# Designing a minibinder for a rhodanese-like protein

A loop tryptophan is the landmark of this site on a rhodanese-like domain-containing protein from Thermoleophilia. The surrounding surface mixes small side chains, hydrophobic groups and charged residues.

Target sequence: MDTVTQTDIAQAHFANRLAVETDVADVAATLTTHEDDFVLLDVRSRTSYDAGHLPGAVRLHHSEITKESVASLPEGLVIAYCWGPACNGACKAALRLAELGRPVKEMLGGFDHWVRDGHPVETSS

The starting binder has 93 residues: QNWLENYERDRHRYRRRMRGASREELLRVFREIRRRYRRLAERAERRGEAERVIRFYRTKERRADVIIRLLENGEIDEDESDDDIINAMFGPQ

Every structure and outcome here reflects a computational prediction of the interface, and none comes from an experiment.

Binder helix 3 supplies most of the starting interface, lying against target Ala51, Phe111, Val115, Arg116 and Thr123. Helix 1 also meets Arg116, while helix 4 and its flanking loops reach target Arg46, Thr47, Ser48 and Trp83. Each trial mutates the current lead, the best binder so far.

## Trial 1

Problem: What follows from changing aspartate 83 to glutamate in binder helix 4?

Solution: Predicted binding is improved, and the mutation is kept. Neither side chain makes a lasting contact with the target, so contacts do not explain the gain. Glutamate keeps the charge and generally suits a helix better, which may steady helix 4.

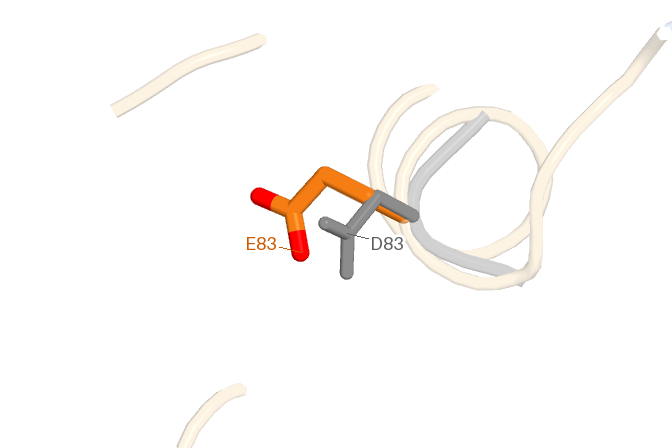
Binder aspartate 83 to glutamate, with the old side chain gray and the new one orange; target residues, blue in close-ups, are too distant to appear here. Here and below, any dashes link polar atoms that lie close in one sampled model; the text follows the consensus of the predictions, so the two can differ.

## Trial 2

Problem: How does the binder fare with aspartate 77 to glutamine in a loop and asparagine 87 to glutamine in helix 4?

Solution: The modelled interaction gets much weaker, and both mutations are dropped. Before and after, position 77 only grazes target Arg46, and position 87 grazes Ser48 and Trp83. Elsewhere, binder Glu8 loses its salt bridge to target Arg116, and binder Arg63 its hydrogen bond to the Ser48 backbone. These losses may matter, but neither mutation can be singled out.

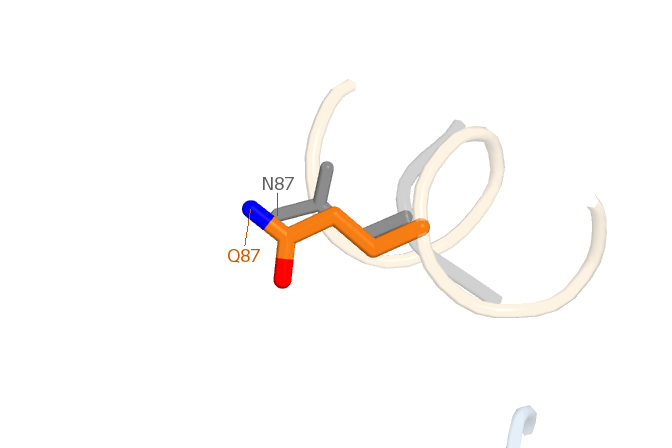
Asparagine 87 to glutamine, with no target residue near enough to draw.

## Trial 3

Problem: In helix 3, what is the effect of arginine 63 to tyrosine with leucine 70 to alanine?

Solution: The predicted effect is strongly negative, so the current lead stands. Tyrosine still rests on target Ala51 and Phe111 and removes a positive charge near Arg44, but gives up arginine's hydrogen bonds to the Ser48 and Gly52 backbone. Alanine loses leucine's light touch on target Thr47 and Asp50. Binder Val66 and Ile67 also lose packing, suggesting that the helix sits less snugly.

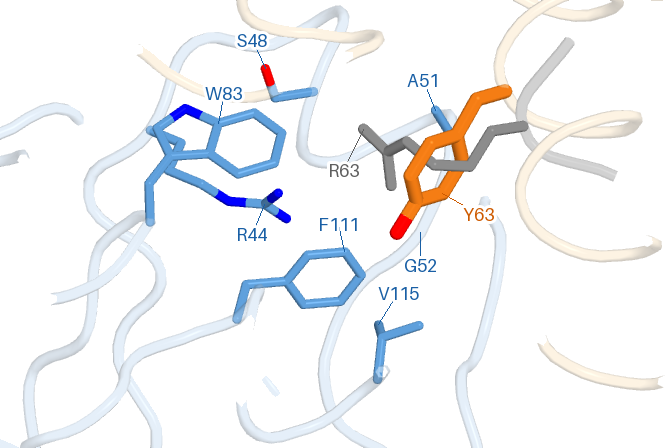
Arginine 63 to tyrosine, among target residues including Arg44, Ser48, Ala51, Gly52 and Phe111.

## Trial 4

Problem: What happens with isoleucine 67 to leucine in helix 3 and alanine 88 to proline in helix 4?

Solution: Predicted binding is greatly reduced, and the pair is discarded. In the current lead, Ile67 meets target Ala51 and Ala88 nestles against Thr47 and Ser48; the variant cannot be placed reliably. Proline may distort helix 4, although leucine's different branching could also contribute.

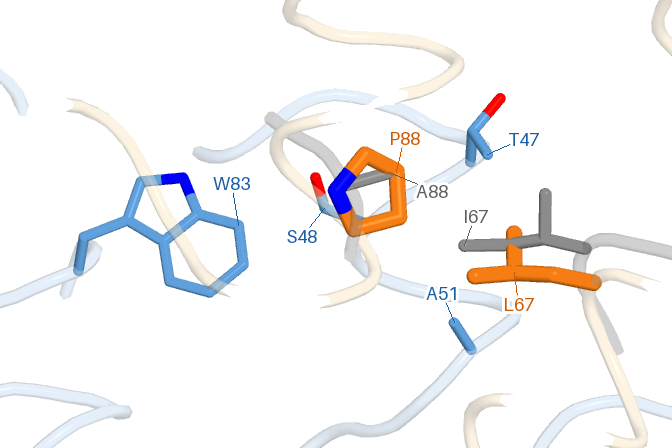
Alanine 88 to proline and isoleucine 67 to leucine, with target Thr47, Ser48, Ala51 and Trp83.

## Trial 5

Problem: How do arginine 63 to lysine and valine 66 to isoleucine, both in helix 3, affect the design?

Solution: They make the modelled interaction much weaker and are not kept. Lysine retains the charge and the contact with target Ala51, but loses Phe111 and the backbone hydrogen bonds to Ser48 and Gly52. Isoleucine keeps target Ala51 and Thr123 but loses Asp50. Arginine's broad, flat tip may offer more than charge alone, though the paired change leaves this uncertain.

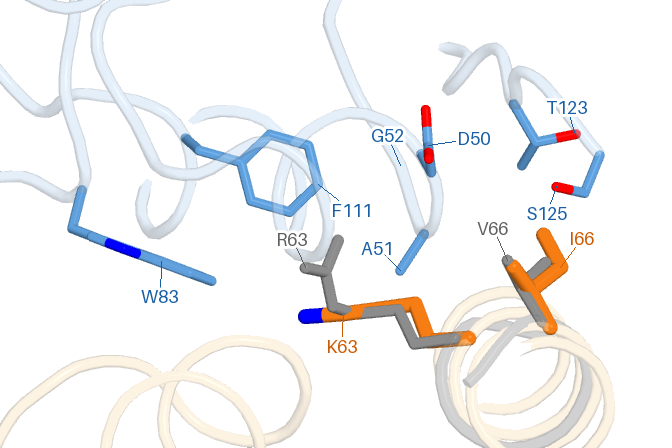
Arginine 63 to lysine and valine 66 to isoleucine, near target residues including Asp50, Ala51, Phe111 and Thr123.

## Trial 6

Problem: What does glutamate 80 to tyrosine do in the loop before helix 4?

Solution: It sharply reduces predicted binding, so glutamate stays. Binder Glu80 hydrogen-bonds to both the backbone and side chain of target Thr47. The variant's placement is uncertain, but a bulky phenol probably cannot reproduce that carboxylate grip.

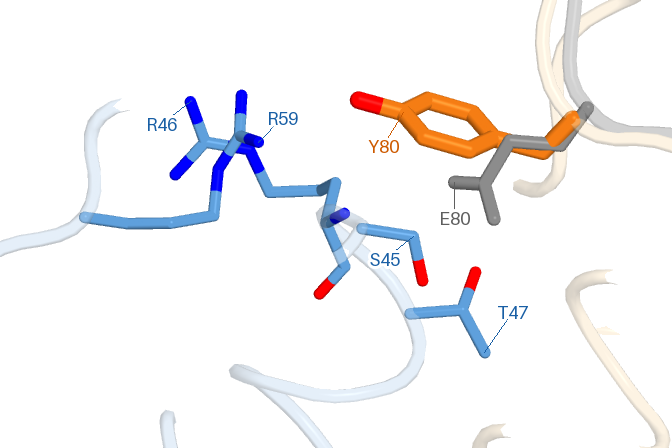
Glutamate 80 to tyrosine, overlaid on the current lead's pose beside target Ser45, Arg46, Thr47 and Arg59.

## Trial 7

Problem: What comes of changing phenylalanine 90 to leucine in helix 4?

Solution: The modelled interaction gets stronger, and this becomes the current lead. Neither residue holds a contact with the target. Elsewhere, binder Thr59 now leans on target Val121, and binder Arg62 moves its hydrogen bond from Thr123 to the Val121 backbone. Binder Arg63 loses its bonds to the Ser48 and Gly52 backbone, so these appear dispensable. The smaller leucine may let the binder's helices settle differently.

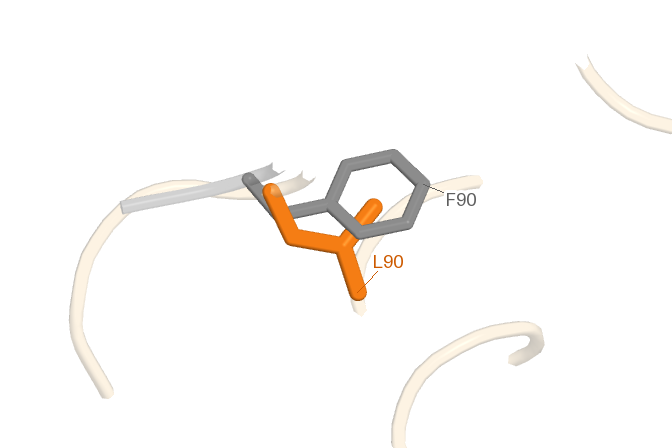
Phenylalanine 90 to leucine, with no target residue within drawing range.

## Trial 8

Problem: How does the design respond to arginine 52 to asparagine in helix 3 and proline 92 to isoleucine in the tail?

Solution: A large negative effect is predicted, and neither mutation is retained. Binder Arg52 had skimmed target Arg116, Asp117 and Gly118, while Pro92 lay against Trp83. No dependable arrangement emerges for the variant. Proline's rigid ring often suits an aromatic face, so its loss is one possible cause.

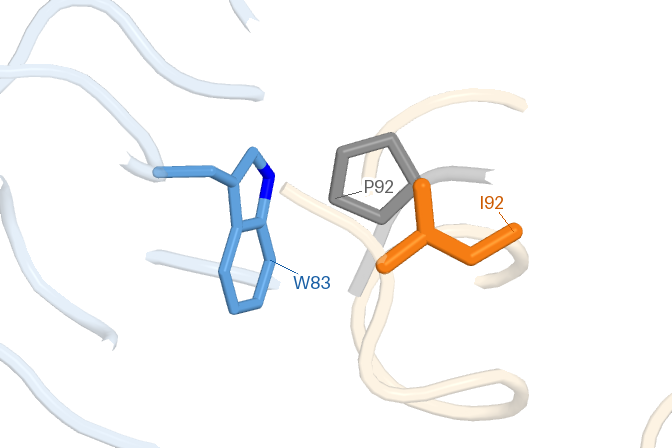
Proline 92 to isoleucine, superimposed on the current lead's pose next to target Trp83.

## Trial 9

Problem: What is the result of methionine 89 to glutamine in helix 4?

Solution: Predicted binding falls steeply, and methionine remains. Neither side chain steadily touches the target, yet the current lead's salt bridge from Asp77 to target Arg46 disappears. A polar amide may disturb the binder's own packing and shift that loop.

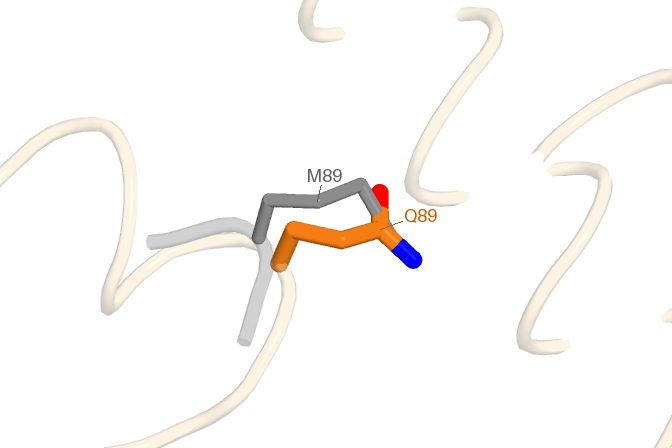
Methionine 89 to glutamine, with no target residue close enough to show.

## Trial 10

Problem: In helix 4, what does alanine 88 to glutamine bring?

Solution: The modelled interaction becomes far weaker, so alanine stays. Its methyl group fits against target Thr47 and Ser48, whereas the variant has no trustworthy placement. Glutamine is probably too long or too polar for this close approach.

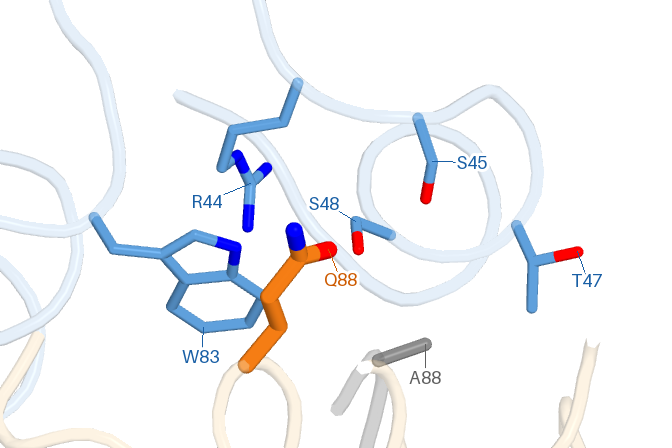
Alanine 88 to glutamine, laid over the current lead's pose with target Arg44, Ser45, Thr47, Ser48 and Trp83.

## Trial 11

Problem: What happens when leucine 4 to glutamine in helix 1 accompanies aspartate 77 to tyrosine in the loop?

Solution: Predicted binding is reduced, and the current lead holds. Leucine rests against target Arg116, which glutamine only brushes. Tyrosine trades the salt bridge with target Arg46 for packing against Arg46 and Asp50, plus a hydrogen bond to Asp50. Binder Val66 and Glu80 gain contacts too, but the additions apparently fail to repay what is lost.

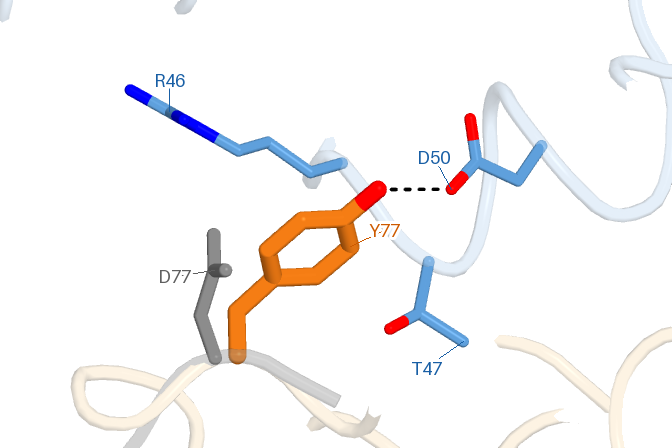
Aspartate 77 to tyrosine, beside target Arg46, Thr47 and Asp50.

## Trial 12

Problem: What follows from arginine 52 to lysine with valine 66 to asparagine in helix 3?

Solution: The predicted effect is heavily negative, and both are set aside. Binder Arg52 only skirts target Arg116, Asp117 and Gly118, while Val66 sits against Ala51 and Thr123. The variant's position is unresolved. A polar amide may suit valine's spot poorly, though lysine could share the blame.

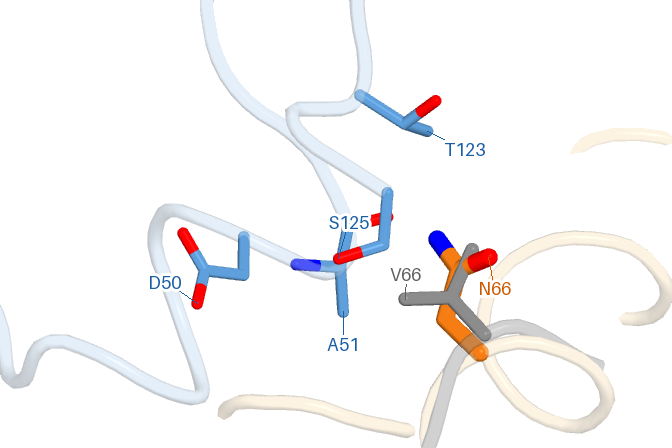
Valine 66 to asparagine, overlaid on the current lead's pose with target Asp50, Ala51, Thr123 and Ser125.

## Trial 13

Problem: How does asparagine 87 to serine in helix 4 fare?

Solution: Predicted binding is much reduced, and serine is rejected. Binder Asn87 makes only glancing contact with target Trp83, yet the variant cannot be positioned with confidence. So faint a contact does not explain so large a loss.

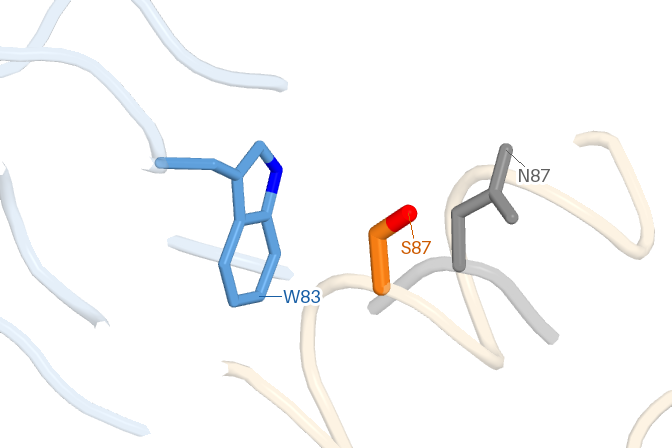
Asparagine 87 to serine, superimposed on the current lead's pose near target Trp83.

## Trial 14

Problem: At the same position, what about asparagine 87 to phenylalanine?

Solution: The modelled interaction again weakens greatly, and asparagine stays. With no reliable pose, there is no evidence that the ring reaches target Trp83. Smaller and larger replacements both fare badly, suggesting that asparagine's particular shape and polarity support the local structure.

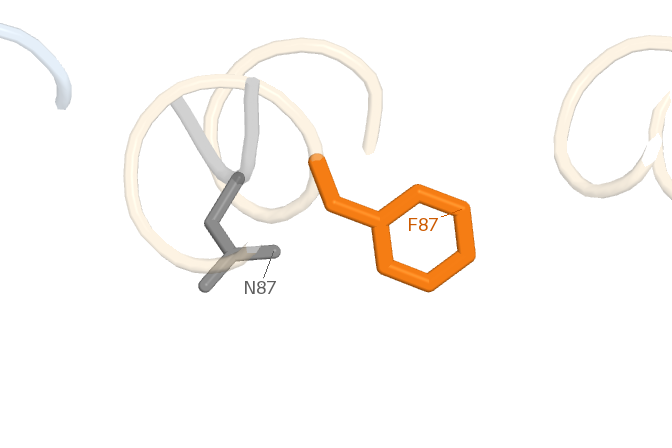
Asparagine 87 to phenylalanine, laid over the current lead's pose, with no target residue near enough to draw.

## Trial 15

Problem: What is the effect of alanine 88 to serine in helix 4?

Solution: Predicted binding drops sharply, leaving the current lead in place. Serine adds only a hydroxyl where alanine meets target Thr47 and Ser48, yet the pose becomes uncertain. Taken with glutamine and proline, this suggests a need for a small, nonpolar residue that favors a helix.

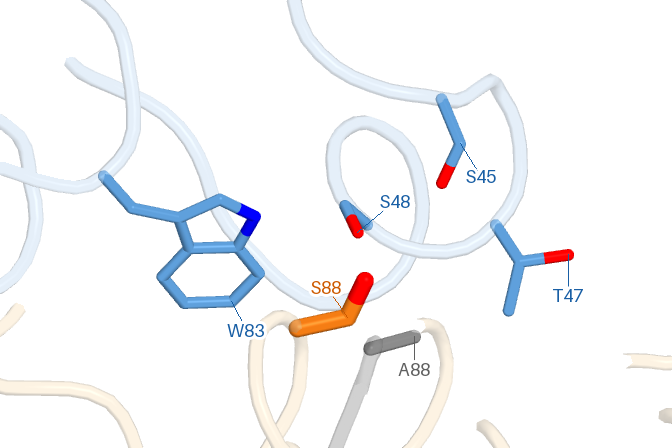
Alanine 88 to serine, overlaid on the current lead's pose with target Ser45, Thr47, Ser48 and Trp83.

## Trial 16

Problem: What comes of tryptophan 3 to tyrosine in helix 1 with lysine 60 to leucine in helix 3?

Solution: The predicted effect is positive, and both mutations are kept. Tyrosine brushes target Arg116 as tryptophan does. Leucine gives up lysine's faint contact with target Val115, and binder Arg63 leaves Phe111. These contacts do not account for the gain; better packing within the binder is possible, but neither mutation can be credited alone.

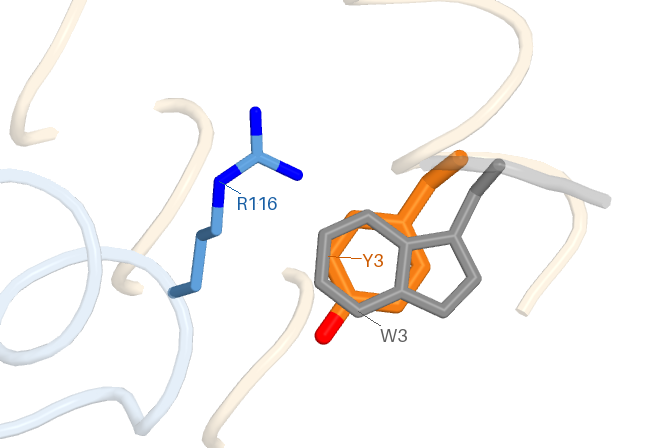
Tryptophan 3 to tyrosine, beside target Arg116.

## The resulting design

The best design overall comes from trial 16: QNYLENYERDRHRYRRRMRGASREELLRVFREIRRRYRRLAERAERRGEAERVIRFYRTLERRADVIIRLLENGEIDEDESDEDIINAMLGPQ

It carries tryptophan 3 to tyrosine, lysine 60 to leucine, aspartate 83 to glutamate and phenylalanine 90 to leucine. Predicted binding is greatly improved over the start, and the interface is modelled with confidence.

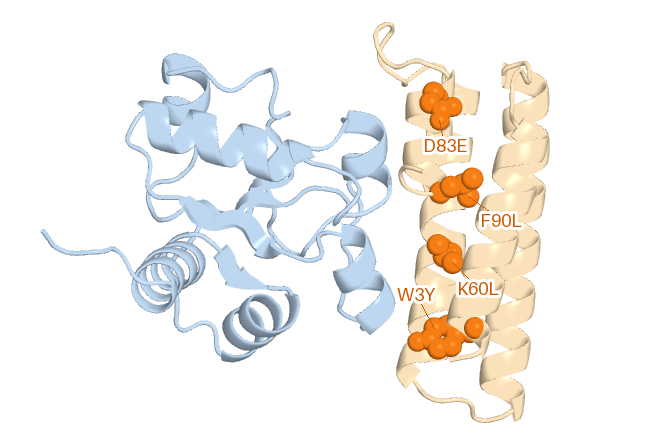
The final complex, with the target pale blue, the binder pale orange and side chains that differ from the start as orange spheres.

## What this target wants

The predictions favor a largely nonpolar face on binder helix 3, with Phe56 and Thr59 against target Val115, and Val66 and Ile67 against Ala51. Binder arginines accompany it: Arg52 at target Asp117, Arg55 at the Gly118 backbone, Arg62 at Thr123, and Arg63 at Ala51 and Trp83. Target Arg116 takes hydrophobic packing from binder Leu4 and Phe56, and a salt bridge from Glu8.

Around target Thr47, the models favor a carboxylate at binder position 80 and a small alanine at 88, with binder Pro92 resting on target Trp83. They disfavor tyrosine at 80, added bulk or polarity at 88, and the tested replacements of binder Asn87 and Met89. Substitutions at 4, 52, 63, 66, 67, 70, 77 and 92 also look risky, although that evidence comes only from paired mutations. The predicted gains all come from keeping the main contact residues and adjusting helical positions that touch the target little or not at all.